# Interface chemistry of a minibinder against molybdopterin guanine dinucleotide synthesis protein B

This site on molybdopterin guanine dinucleotide synthesis protein B posed a mixed chemical problem. Its helix, strands and loops set nonpolar side chains beside charged ones, so a partner had to cover greasy surface while accommodating groups that prefer water.

Target sequence: MKAEIHLEKKTFLNAGHMVMIGATGRNSGKTTLAVQIIDACKGKIPIVAFKLITIRDHGDICPRGGQGCGICKGLKSCFDIREETGTGTKDTMLLKKAGAQKVYLIRAFKENIREALEAALTYVSKDALILCESNSARLVAAPALFIMIQSSTASAVKPTAKAVMKYADIILPQNEKAFAEFIHGELPSRLHSCLK

Starting minibinder, 86 residues: MSEPDEFDIFRQLMSALKKLGERATPDDIVEIVREAGKQVMGRRLSFEEAAELFAKRADRLEPYNPRLARRLQRAAEEARRRARQQ

Structure prediction before any mutation:
Amino acid sequence: MKAEIHLEKKTFLNAGHMVMIGATGRNSGKTTLAVQIIDACKGKIPIVAFKLITIRDHGDICPRGGQGCGICKGLKSCFDIREETGTGTKDTMLLKKAGAQKVYLIRAFKENIREALEAALTYVSKDALILCESNSARLVAAPALFIMIQSSTASAVKPTAKAVMKYADIILPQNEKAFAEFIHGELPSRLHSCLK
Amino acid sequence: MSEPDEFDIFRQLMSALKKLGERATPDDIVEIVREAGKQVMGRRLSFEEAAELFAKRADRLEPYNPRLARRLQRAAEEARRRARQQ
């Protein structure tokens, strides 16, 4: 009981060059905001983008039928990191098109998010700002800035967002005007602080 | 060594370290990476290649996880020692 109060800080990676974007719902504009941040920094600050996808534990049954889990079999270890090099409309492709220096797609089981992120961090120069799309990454890393996009719909808050909401430095409504005001207002000073 | 091959080798190391924990010695870490080379590139990494990979990764990881960075640094030193014995 008493020791648990002091252990929370010990478990987080110190991600001082990271801006993390989470969201309370699906399609809540994480990639839209990330693209706008990248565009605002283009030619000024190198950005490496991470999109972290948590692979759900399906127990004994794979969603694709009676075989073992295809996602599990597709991961040769408990996580995977791939650089996005293609073009198209996938989120990672949009981040690259916006001007990110590199974009990594990270797929990990919940219990492997820490070592997946640790591995991905070793591929990024110390001078780059890391822009990470994830709720669950906040459970293992303390970024310089954690932005939570709040869905404007009445849908329930995602469990992964509930788990990390208390760590939000900024809660940003999901709308175009709010995004623009943040980008042109508070963001420049926040990025300056991250890069020192 | 190609950057995609480095990704795959280091990913295998990180997965192995999660299973082995603090019990993995510098020599264990060197051998895991060398063996991962067989699966990724069809050959074991040289000790020189392993040392370079560890040193590069330790440097980049140090601000985020200095304890793990130190383990990789020690593995780099062990790989260099082994390279000199060849």

All structures and binding effects described here were computed, not measured. Each mutant was made from, and compared with, the best design so far, called the parent.

## 1. Y64L

Tyr64, in binder helix 3, rested against target Ala15 and Leu121. With Y64L, the binder was predicted to bind far less readily. No reliable bound arrangement emerged, suggesting that leucine could not replace the broad aromatic ring.

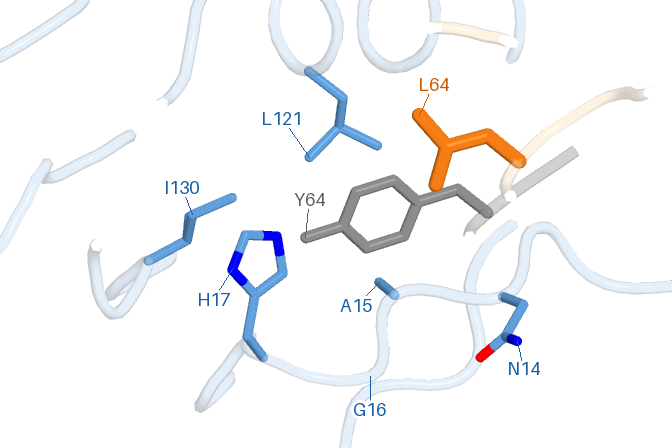
Y64L, with the old side chain gray, the new one orange, and target residues including Ala15, His17 and Leu121 blue. Dashes in these pictures mark polar contacts in a single prediction; the discussion ignores those that don't recur across predictions.

## 2. D8E and R11K

In binder helix 1, Asp8 formed a salt bridge with target Arg82. Binder Arg11 lay near that same positive charge, hydrogen-bonded to target Ser77 and touched Phe79. Scoring the pair suggested better predicted binding, and this mutant became the parent.

Glu8 only grazed target Lys76, while Lys11 met target Phe79 and Ile81, paired with Asp80 and hydrogen-bonded to the Ile81 backbone. Relief of charge repulsion may have helped, although the mutations were not separated here.

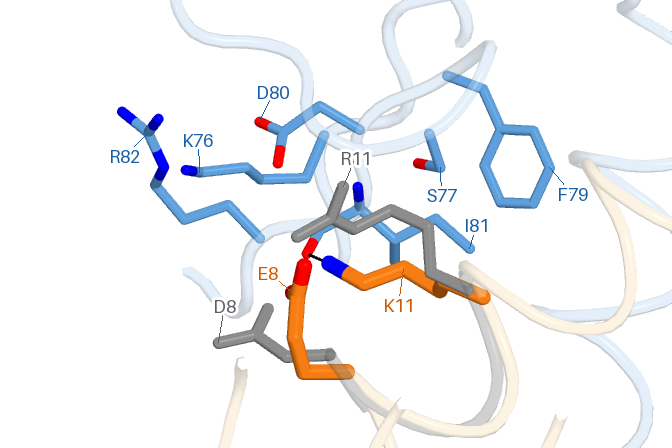
D8E and R11K beside target Lys76, Phe79, Asp80, Ile81 and Arg82.

## 3. M14L

Met14, in binder helix 1, contacted target Phe79, Glu115 and Glu118. Introducing M14L was predicted to raise binding greatly, and it was carried forward. Leu14 kept both glutamate contacts and exchanged Phe79 for target Ala119. The branched, less flexible side chain probably fitted the target helix more snugly.

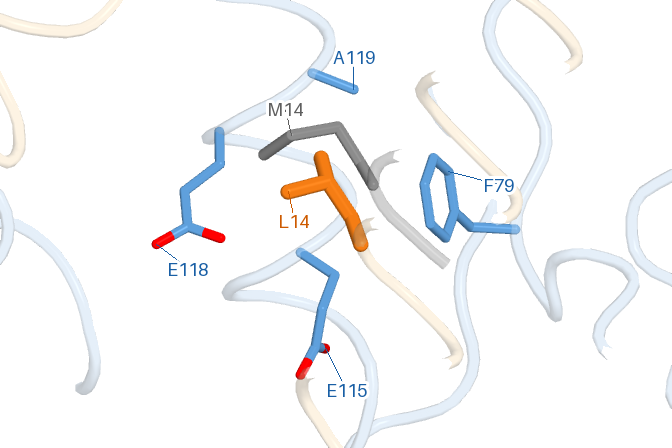
M14L among target Phe79, Glu115, Glu118 and Ala119.

## 4. F10I, L14V and L61E

Binder Phe10 lay against target Ala119 and Thr122, Leu14 against Glu115, Glu118 and Ala119, and Leu61 against Glu118 and Thr122. With these mutations, the binder was expected to bind far less readily. No convincing complex formed. Smaller side chains and a new charge near Glu118 could each have undermined the nonpolar contact.

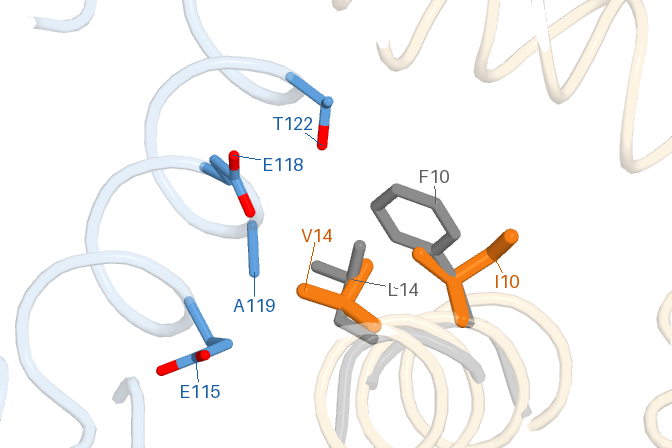
F10I and L14V, overlaid on the parent's pose, near target Glu115, Glu118, Ala119 and Thr122.

## 5. F7W and E8D

In the parent's helix 1, Phe7 nestled against target Ile81, Ala119 and Tyr123, and Glu8 now paired with target Arg64. Scoring F7W with E8D suggested much poorer predicted binding.

Trp7 kept the old contacts, reached target Ala120 and hydrogen-bonded to Tyr123, whereas the shorter Asp8 lost the salt bridge. That loss, or strain from the larger ring, may have outweighed the added contacts.

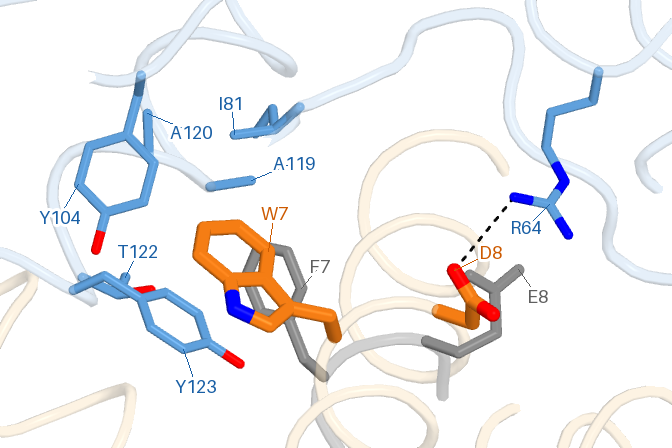
F7W and E8D with target Arg64, Ile81, Ala119, Ala120 and Tyr123.

## 6. Q39R and R57F

Gln39, in binder helix 2, hydrogen-bonded to the backbone of target Gly74. Arg57, in helix 3, leaned on target Thr122 and hydrogen-bonded to it. Introducing both mutations was predicted to leave binding about the same, and the parent was retained.

Arg39 merely brushed target Leu75, while Phe57 still covered Thr122. Both hydrogen bonds vanished, as did binder Phe7's contacts with target Ile81 and Ala119, apparently at little net cost.

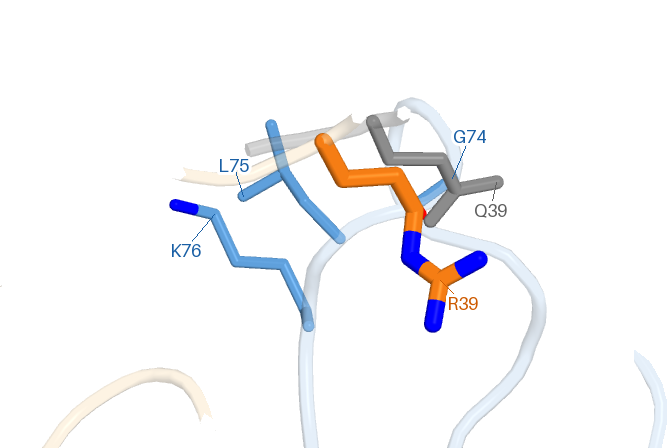
Q39R beside target Gly74, Leu75 and Lys76.

## 7. K11R, Q39R and R57F

Binder Lys11 touched target Phe79 near Arg64, while Gln39 and Arg57 engaged target Gly74 and Thr122. With all three replaced, the binder was modelled as binding far less readily.

Only K11R distinguished this mutant from the previous one, implicating arginine. Arg11 still touched Phe79, so the contacts offered little explanation, though its broader charged tip may have fitted poorly.

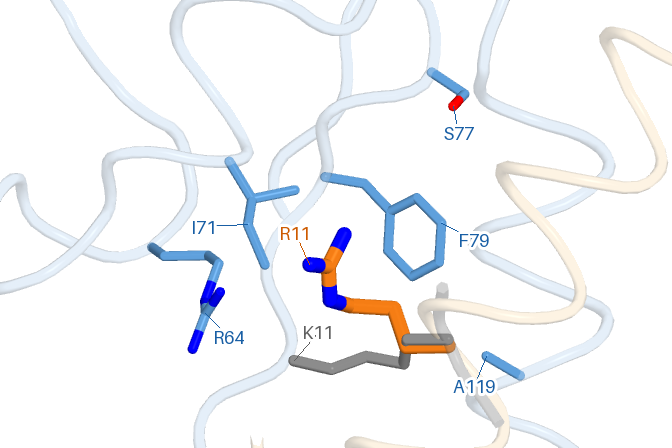
K11R near target Arg64, Ser77 and Phe79.

## 8. R57F, P63E and R67E

Binder Arg57 engaged target Thr122, Pro63 in helix 3 skimmed target Asn14, and Arg67 in helix 4 had no consistent partner. Scoring the combination suggested better predicted binding, making it the parent.

Phe57 lay on Thr122, Glu63 skimmed Asn14, and Glu67 remained uninvolved. These contacts did not explain the gain. The more negative charge may have contributed, but no single mutation could be credited.

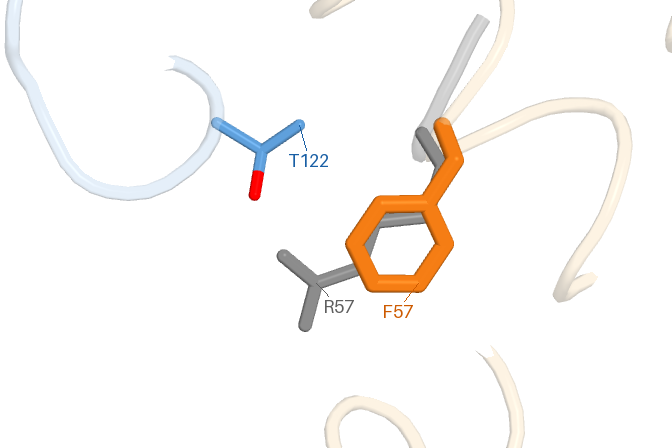
R57F against target Thr122.

## 9. F7E, E8Y and Y64E

Binder Phe7 contacted target Ile81, Ala119 and Tyr123, and Glu8 grazed target Arg64. Binder Tyr64 covered target Ala15, His17 and Leu121, hydrogen-bonding to His17 and, backbone to backbone, to Asn14. Introducing these mutations was expected to lower binding sharply. The binder found no dependable placement, plausibly because carboxylates had replaced rings on largely nonpolar surfaces.

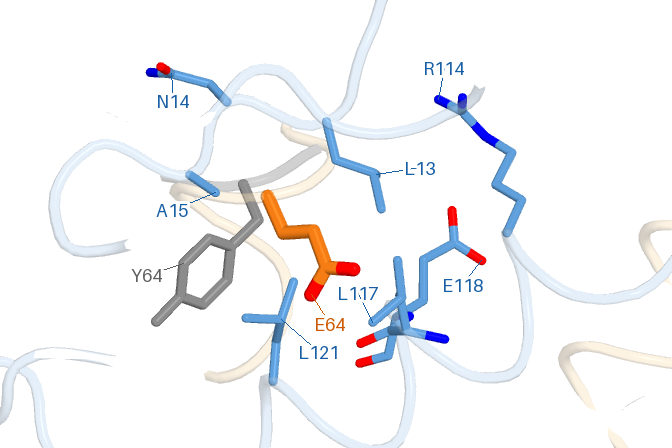
Y64E, overlaid on the parent's pose, near target Asn14, Ala15, Glu118 and Leu121.

## 10. D5T, E63S and Y64A

Binder Asp5, in helix 1, made no lasting contact, Glu63 skimmed target Asn14, and Tyr64 covered target Ala15, His17 and Leu121. Thus mutated, the binder was predicted to bind far less readily.

Thr5 and Ser63 added no contacts, and Ala64 kept only the backbone hydrogen bond to Asn14. Losing the ring was the likeliest cause, consistent with Y64L, although it was not isolated here.

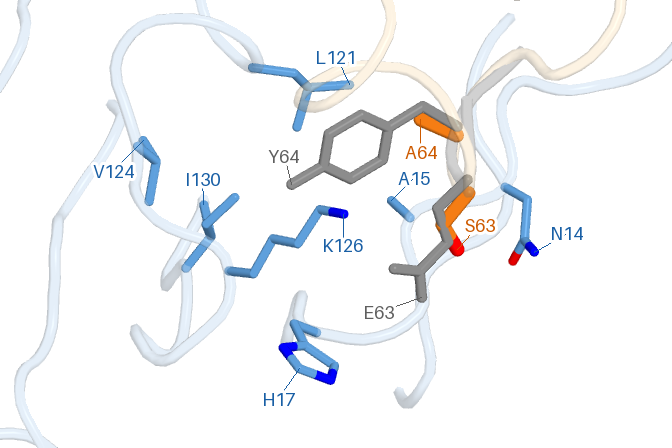
Y64A and E63S with target Asn14, Ala15, His17 and Leu121.

## 11. S15D

Ser15, in binder helix 1, sat against target Ser77. Scoring S15D suggested much poorer predicted binding. Aspartate preserved that contact, leaving no obvious explanation. Partly shielding a new charge from water may have been costly.

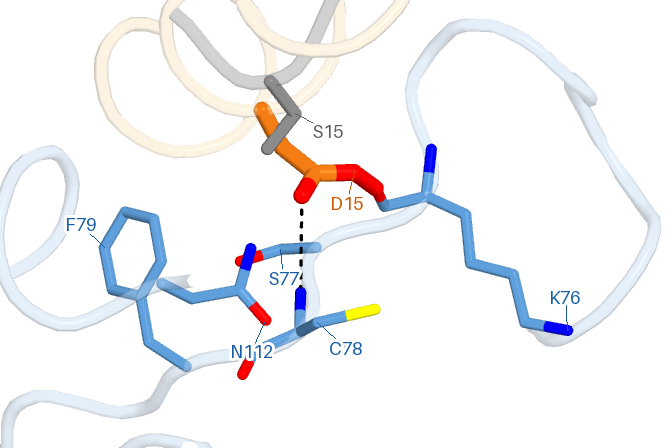
S15D beside target Lys76, Ser77, Cys78 and Phe79.

## 12. F57T

Binder Phe57 rested on target Thr122. Introducing F57T was computed to lower binding. Thr57 scarcely reached Thr122, and binder Arg60 lost its hydrogen bond to that residue's backbone. The position seemed to need reach, which phenylalanine and arginine both supplied.

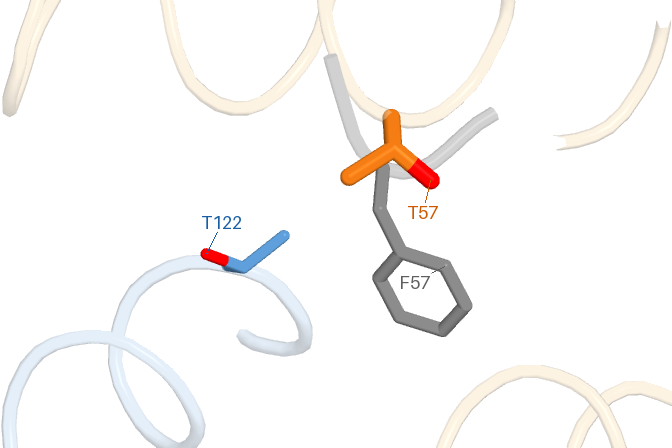
F57T next to target Thr122.

## 13. K11D and E63P

Binder Lys11 lay on target Phe79, and Glu63 lightly touched target Asn14. With K11D and E63P, the binder was expected to bind far less readily.

Asp11 retained Phe79 and hydrogen-bonded to target Tyr123, while Pro63 met target Lys126. A negative charge near target Asp80 may have been unfavorable, but proline's contribution was unresolved.

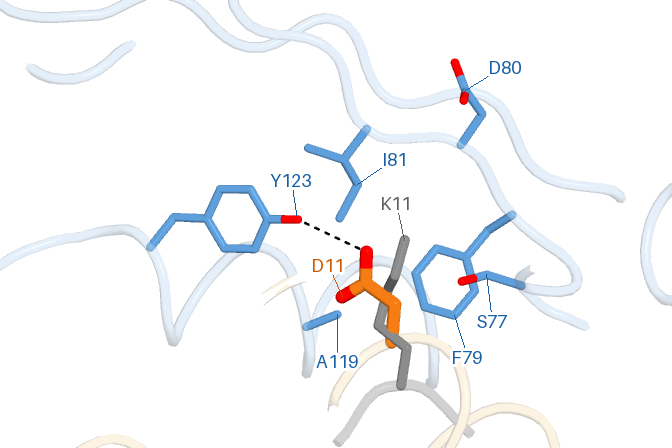
K11D among target Phe79, Asp80, Ile81 and Tyr123.

## 14. E63K

Binder Glu63 made only glancing contact with target Asn14. Scoring E63K suggested poorer predicted binding. Lys63 gained a backbone hydrogen bond to Asn14, so the penalty more plausibly came from placing positive charge near target Lys126.

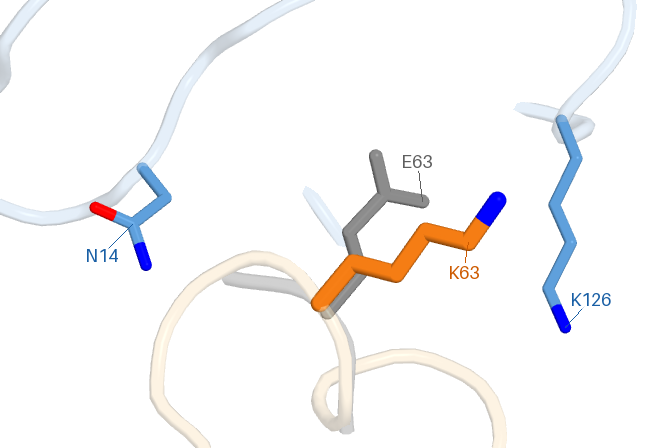
E63K with target Asn14 and Lys126.

## 15. K11R and E63P

These mutations restored the starting residues in place of binder Lys11, which touched target Phe79, and Glu63, which grazed target Asn14. Introducing them was predicted to lower binding greatly.

Arg11 touched Phe79 and hydrogen-bonded to its backbone, while Pro63 brushed target Asn14 and Lys126. The result agreed with the earlier arginine penalty, though losing Glu63 may also have mattered.

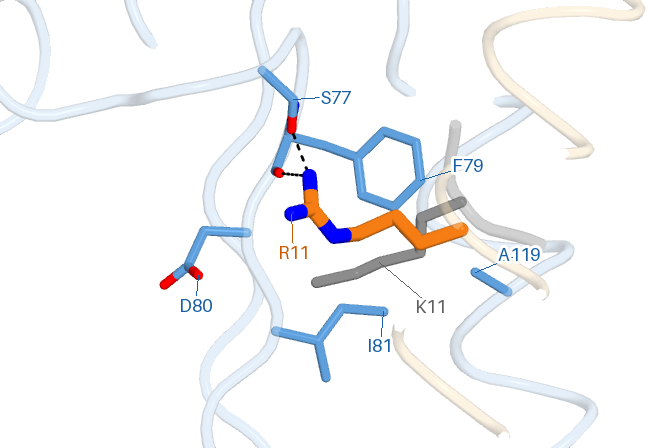
K11R beside target Ser77, Phe79, Asp80 and Ile81.

## Overall design and target preferences

Mutant 8 was the best design, with far better predicted binding than the start and a confidently modelled interface. It carried D8E, R11K, M14L, R57F, P63E and R67E.

Final sequence: MSEPDEFEIFKQLLSALKKLGERATPDDIVEIVREAGKQVMGRRLSFEEAAELFAKFADRLEEYNPELARRLQRAAEEARRRARQQ

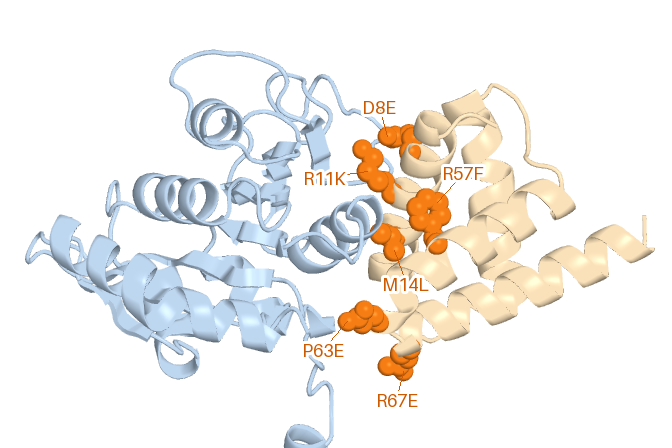
The final complex, with the target pale blue, the binder pale orange, and side chains differing from the start as orange spheres.

The predictions favored nonpolar side chains from binder helices 1 and 3 gathered around the target helix. These were Phe7 against Ala119 and Tyr123, Leu14 against Glu115, Glu118 and Ala119, and Leu61 and a large residue at 57 against Thr122. Binder Tyr64 extended this surface to target Ala15, His17 and Leu121. Evidence for Phe7 and Leu61 came only from combined mutations.

Around that core, the models preferred lysine at binder position 11, small neutral serine at 15, and glutamate over lysine at 63. Binder Lys18, Arg60 and Asn65 supplied hydrogen bonds but were never varied. The predictions argued against removing the ring at 64, shortening 57, or placing arginine at 11 or aspartate at 15. Less directly, they also disfavored acidic residues at 7, 11 and 61, and tryptophan at 7.